Q: The target is the copper chaperone PCu(A)C from Reinekea. Its sequence: MKKQIFAWGLLLLSAISTFAADNNITIHHAWARPSAPGAPSAGFMTVVNQGQQDDVLLSVEGDFAARLELHLSSMVEGVMKMEHQQEGIVIPAGETIMFKPGGYHLMFMGLAKNFELGETYVVELTFRDAGVMTLSLPVQQAPESSH

The starting minibinder: MSLAEYEAIAAEKFRDMSREERMEFAREMLELILELPSEEERLDYFNMLMYQVQEKTGDKEIERELMREYERRA

The two are predicted to dock like this:
Amino acid sequence: MKKQIFAWGLLLLSAISTFAADNNITIHHAWARPSAPGAPSAGFMTVVNQGQQDDVLLSVEGDFAARLELHLSSMVEGVMKMEHQQEGIVIPAGETIMFKPGGYHLMFMGLAKNFELGETYVVELTFRDAGVMTLSLPVQQAPESSH
Amino acid sequence: MSLAEYEAIAAEKFRDMSREERMEFAREMLELILELPSEEERLDYFNMLMYQVQEKTGDKEIERELMREYERRA
């Protein structure tokens, strides 16, 4: 009697389909504004959460500035306010969050050197669930209707 | 004076200006911002001007005046 061993090598498969999908963060259209000497700069991007759970962008780090913060500019009582998001920015499951002038942005203060067009600066973004992501920010003028 | 020069001066000197000097300076800078061709460029520079006013001065009269003018003209 021959045993038929088509074998459920099958069993291998269950290992495969993990699993990264639950908090799959991707980042698009990243750029930084130029800055004058002594002035702060800012970074912008589009953050997409293709996963099944909310995530939170907790912090930004880099070695080119004394302070790097997550900020939101919004209208409060008829005045545009820029507020540090100390508890982070929620990126809801299945949502896209645009960081753009007049909204969410990465704020860079106490620059070692002003940002000039054509340069690229690198940050590390820390997400609660997705972990640390490295992001390159080319210095450019604000694009029309960036996506 | 260019927008880059205004930004440098604001970063260095806003704290040391009188209120009258700050208002005149900020209005001059705002005129250049409003000439920029795209909304995102205008918002980028206006957002930074407001940041400098808020961080260097905390002067709500200047903030309200700049916001009023921007909304009216942009």

A: All structures and outcomes here are computational predictions, not laboratory measurements.

Q: The first trial combines Glu7Asp and Glu41Asp. Binder Glu7 forms a salt bridge with target Arg33, while Glu41 grazes target Gln141 and Ala142. What happens?

A: The pair is predicted to be severely damaging, leaving no reliable binding pose. Aspartate keeps the charge but may be too short to reach Arg33, though either swap could be responsible.

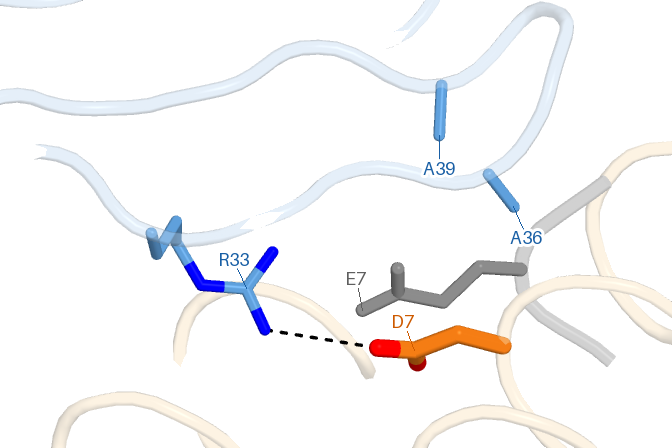
Glu7Asp near target Arg33, with the old side chain gray, the new one orange and target residues blue. These views use one predicted model apiece and draw its polar contacts as dashes; the discussion ignores those that don't recur across predictions.

Q: What about Glu40Ile with Glu63Tyr? These glutamates only brush the target, around Pro101 and Val79 respectively.

A: This variant is far inferior by the score. Ile40 meets target Pro101, and Tyr63 hydrogen-bonds to the target's Met80 backbone as binder Gln54 loses its own bond there. Contacts alone don't explain the drop.

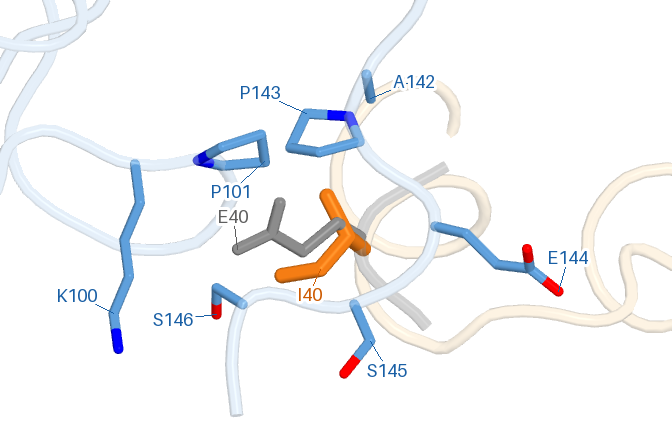
Glu40Ile near target Pro101 and Ala142.

Q: Next come Glu7Leu and Ala11Phe. Glu7 pairs with target Arg33, and Ala11 rests against target Gly38 and Ala39.

A: Predicted binding is much worse, with no dependable pose. Leucine cannot form the salt bridge, and phenylalanine may crowd the target loop.

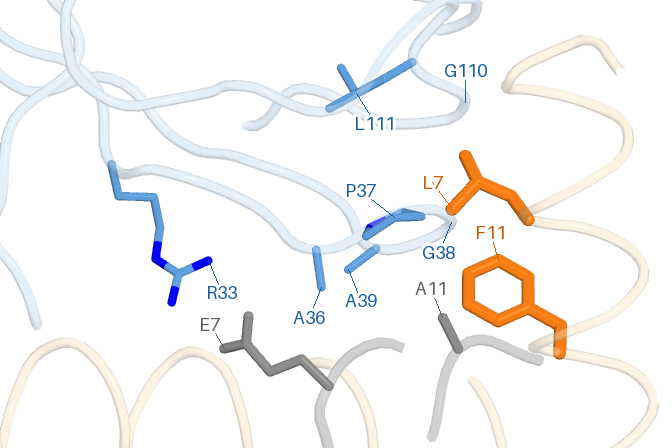
Glu7Leu and Ala11Phe, laid onto the earlier pose, near target Arg33, Gly38 and Ala39.

Q: And Tyr51Leu? This third-helix tyrosine lies against target Pro40, Met82, Met107 and Met109.

A: That swap alone is predicted to be highly damaging, and the pose becomes uncertain. Methionines make good partners for aromatic rings, and leucine probably covers too little of this patch.

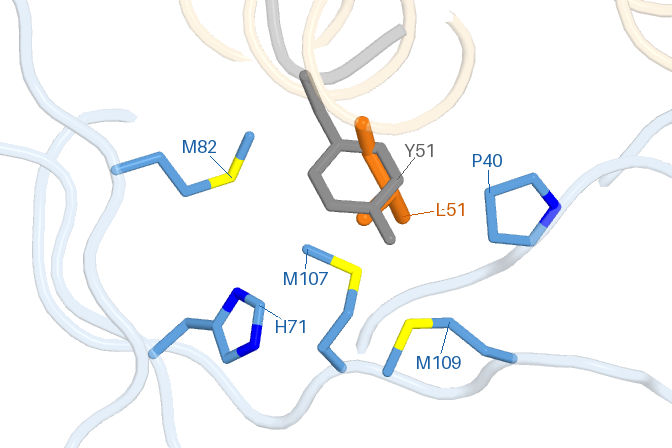
Tyr51Leu near target Pro40, Met82, Met107 and Met109.

Q: How do Tyr45Asp and Met48Glu fare? Tyr45 skims target Arg33 and Gln141; Met48 nestles among target Arg33, Pro40 and Met107.

A: They are predicted to bind far worse, without a trustworthy pose. Burying a charge at the largely nonpolar site of Met48 is one plausible cause.

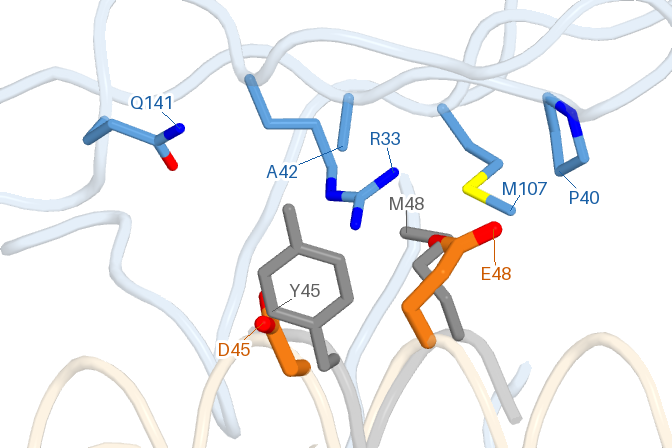
Met48Glu and Tyr45Asp, laid onto the earlier pose, near target Arg33, Met107 and Gln141.

Q: What does Ser38Tyr do, in a binder loop that just reaches target Glu144?

A: It is predicted to be tolerated, with essentially no change, and is not kept. The ring leans on Glu144, apparently too peripheral a contact to help.

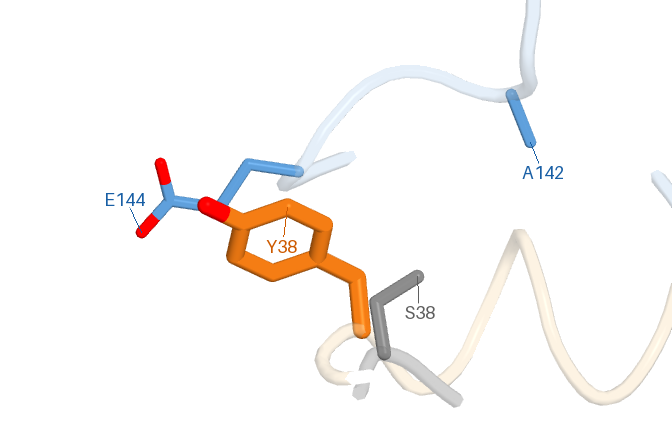
Ser38Tyr near target Ala142 and Glu144.

Q: And Met67His, where the fourth helix contacts target Met75?

A: This is predicted to be advantageous and becomes the best design so far. His67 keeps Met75, adds target Val79 and Met80, and hydrogen-bonds to the Met80 backbone. That polar anchor, which methionine cannot supply, likely outweighs binder Phe46 losing contact with Met80.

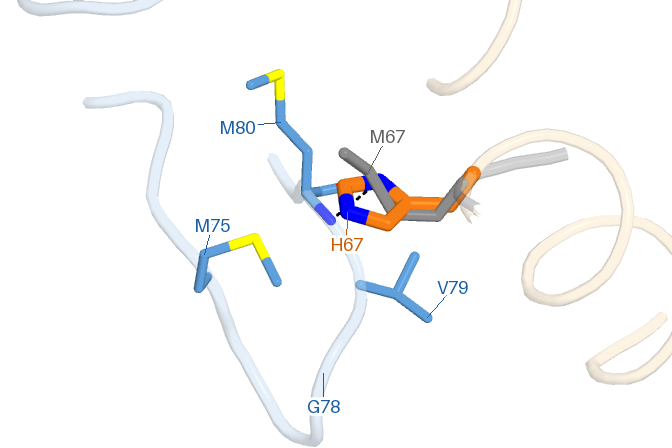
Met67His near target Met75, Val79 and Met80.

Q: Building on that, what about Gln54Tyr with His67Ala? Both old residues hydrogen-bond to the target's Met80 backbone.

A: By the score, the result is greatly inferior. Tyr54 finds no stable contact, and Ala67 retains only target Val79. Losing those hydrogen bonds probably loosens the grip on this strand.

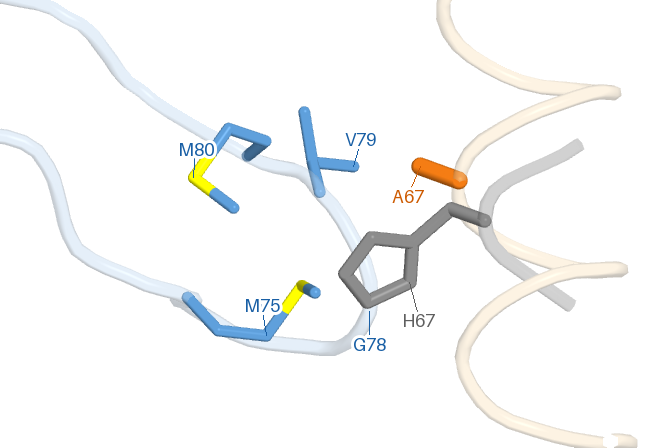
His67Ala near target Met75, Val79 and Met80.

Q: What about Ala4Arg, at a first-helix position just within reach of target Ala36?

A: The swap is predicted to be strongly damaging. Arg4 settles against target Pro34, while binder Tyr45 and Asn47 lose hydrogen bonds to target Gln141 and Ser73. The binder may have shifted unfavorably.

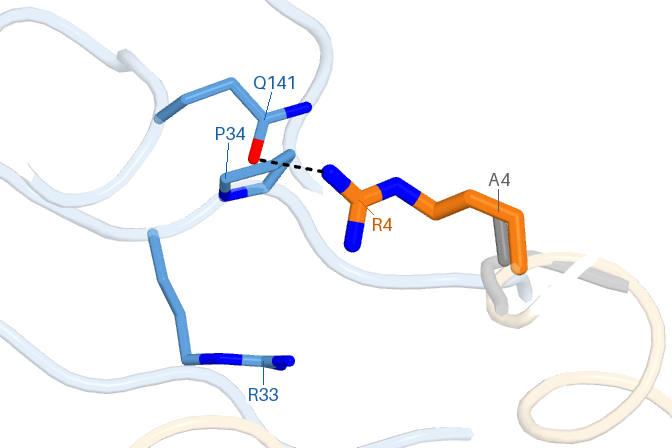
Ala4Arg near target Arg33, Pro34 and Gln141.

Q: Suppose Ala4Arg comes with Arg22Gln. Ala4 again grazes target Ala36, and Arg22, in the second helix, has no lasting target contact.

A: Together they are superior by the score, and both join the best design so far. Arg4 now lies against Ala36 and forms a salt bridge with target Glu116, which may help. Gln22 makes no steady contact, so why the pair differs from Ala4Arg alone is unexplained.

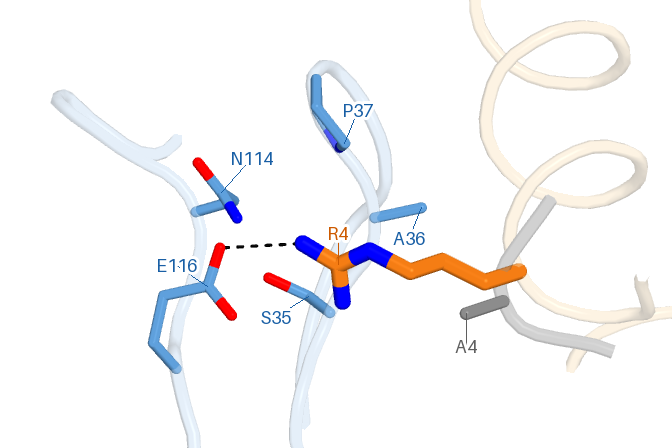
Ala4Arg near target Ala36 and Glu116.

Q: Next is Gln54Ile. The glutamine bonds to the target's Met80 backbone and touches target Lys81.

A: The design is predicted to bind much worse. Ile54 merely brushes target Met82. Its side chain cannot hydrogen-bond, which probably explains the loss.

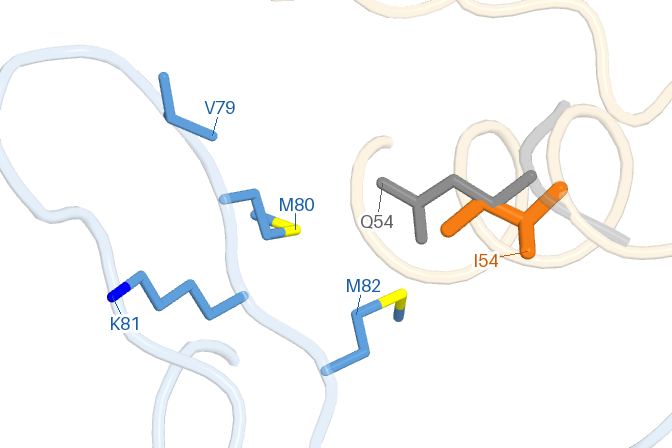
Gln54Ile near target Met80, Lys81 and Met82.

Q: And Glu40Phe with Met48Tyr? Glu40 now contacts target Pro101 and Ala142, and Met48 sits against target Arg33, Pro40 and Met107.

A: Heavy damage is predicted, and no convincing pose emerges. A rigid ring may not fit where flexible methionine does, but the swaps cannot be separated.

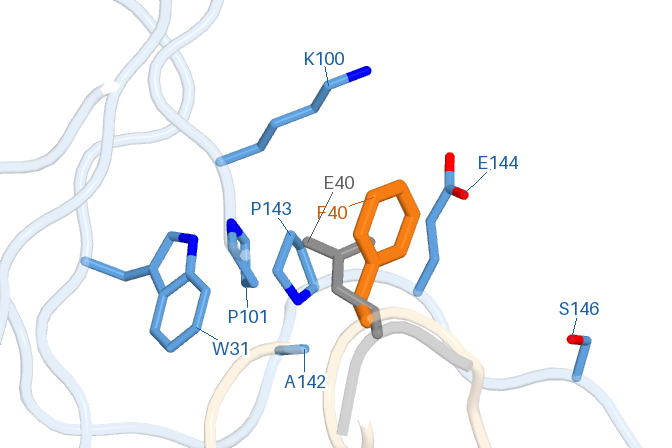
Glu40Phe near target Pro101 and Ala142.

Q: What of Gln52Tyr and Glu63Asp? Gln52 lightly touches target Ala39 and Pro40, as Glu63 does target Val79.

A: They prove far inferior by the score. Tyr52 gains Pro40 and Asp63 stays marginal, while binder Asn47 and Gln54 lose packing with target Met80 and Lys81. Those modest changes leave the cause unclear.

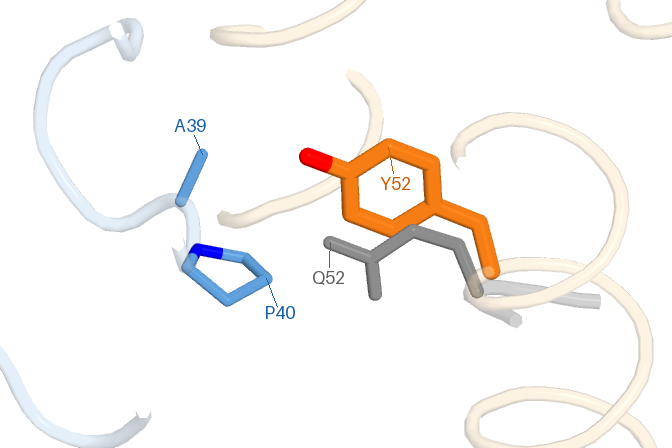
Gln52Tyr near target Ala39 and Pro40.

Q: How about Glu7Gln with Tyr45Arg? Glu7 pairs with target Arg33, and Tyr45 lies near target Arg33, Pro34 and Gln141.

A: Predicted binding is far worse, with no credible pose. Gln7 lacks the charge for a salt bridge, and Arg45 may repel Arg33.

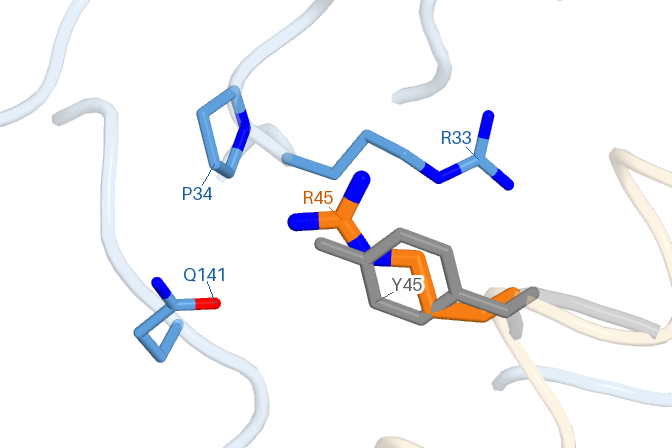
Tyr45Arg near target Arg33, Pro34 and Gln141.

Q: And Ala8Val with Glu63Arg? Ala8 skims target Ala36 and Pro37, and Glu63 skims target Val79.

A: These are predicted to be tolerated, scoring about level, and are not carried forward. Val8 remains marginal. Arg63 contacts Val79 and takes over the bond to the target's Met80 backbone from binder Gln54, perhaps an even trade.

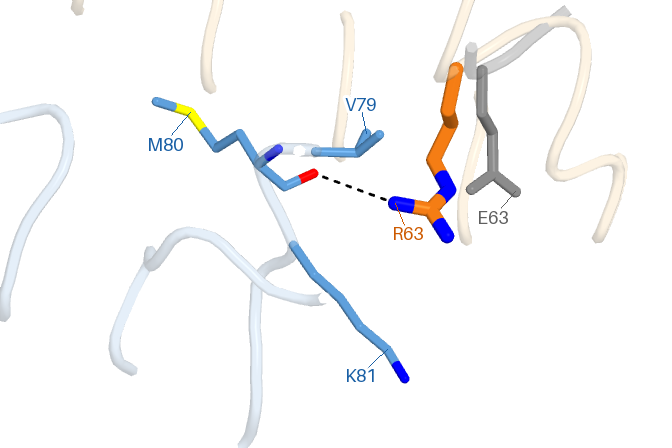
Glu63Arg near target Val79, Met80 and Lys81.

Q: Now consider Ser38His and Met50Ser. Ser38 grazes target Pro143 and Glu144; Met50 grazes target Val79 and Met80.

A: This pair is predicted to bind worse. His38 meets Glu144, Ser50 hardly reaches Met80, and binder Gln54 loses target Lys81. The small serine may leave that strand less supported.

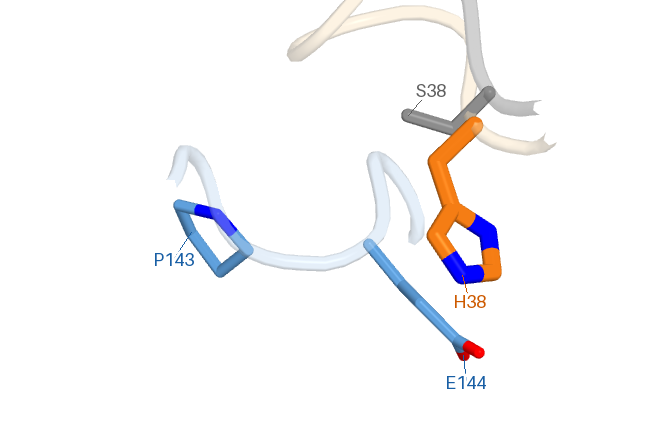
Ser38His near target Pro143 and Glu144.

Q: What about Glu40Leu with His67Gln? Glu40 contacts target Pro101 and Ala142; His67 touches target Met75, Val79 and Met80, bonding to the Met80 backbone.

A: The combination is predicted to be advantageous and becomes the best design so far. Leu40 lies along target Pro143, Ser145 and Ser146. Gln67 preserves the hydrogen bond, while binder Met50 and Glu63 close in on Val79. Improved packing at either site could be responsible.

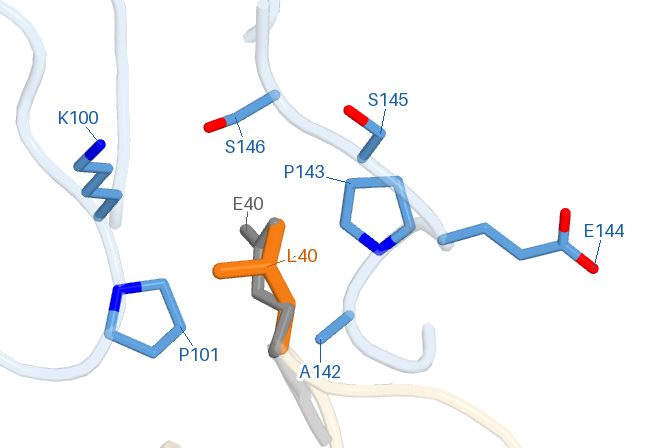
Glu40Leu near target Pro143, Ser145 and Ser146.

Q: And Leu40Glu with Gln54Met? Leu40 rests on target Pro143, Ser145 and Ser146, while Gln54 bonds to the target's Met80 backbone and touches Lys81.

A: The score marks this as much inferior. Glu40 returns to target Pro101, and Met54 has no persistent contact. The missing hydrogen bond is a likely contributor, as with Gln54Ile.

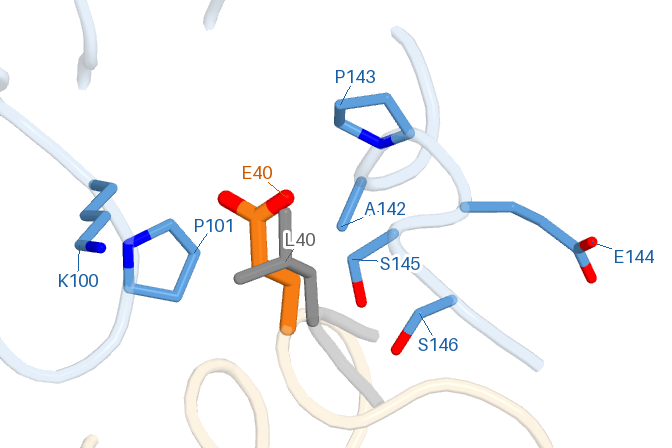
Leu40Glu near target Pro101, Pro143 and Ser145.

Q: Which design is best overall?

A: The one carrying Ala4Arg, Arg22Gln, Glu40Leu and glutamine in place of Met67. It is predicted to bind far better than the start, with a confidently modelled interface. Its sequence: MSLREYEAIAAEKFRDMSREEQMEFAREMLELILELPSELERLDYFNMLMYQVQEKTGDKEIERELQREYERRA

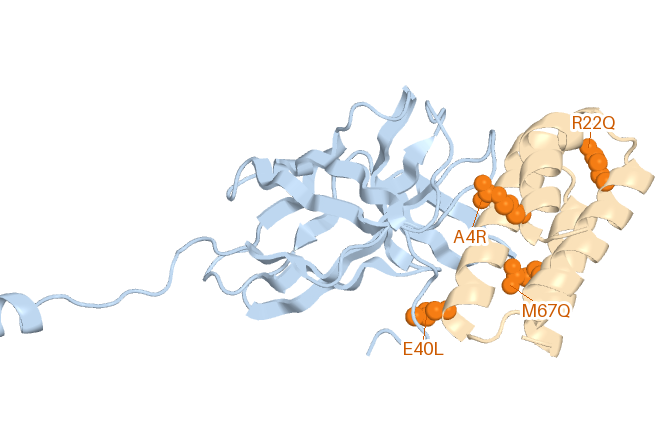
The final complex, with the target pale blue, the binder pale orange and side chains that differ from the start as orange spheres.

Q: What does this target want from a binder?

A: The predictions favor an aromatic residue at binder position 51 and flexible, nonpolar Met48 over the target's Pro40 and Met107 patch. They favor hydrogen-bonding side chains, glutamine at 54 and glutamine or histidine at 67, facing the target's Met80 backbone. Binder Glu7 and Asp44 pair with target Arg33, and Asn47 bonds to target Ser73. At the edges, Leu40 is favored alongside Gln67, and Arg4 only alongside Gln22.

They argue against leucine at 51 and against swapping Gln54 for a hydrophobic residue. Less certainly, since these swaps come in pairs, they disfavor shortening or neutralizing Glu7, bulk at 11, and a charge or ring at 48.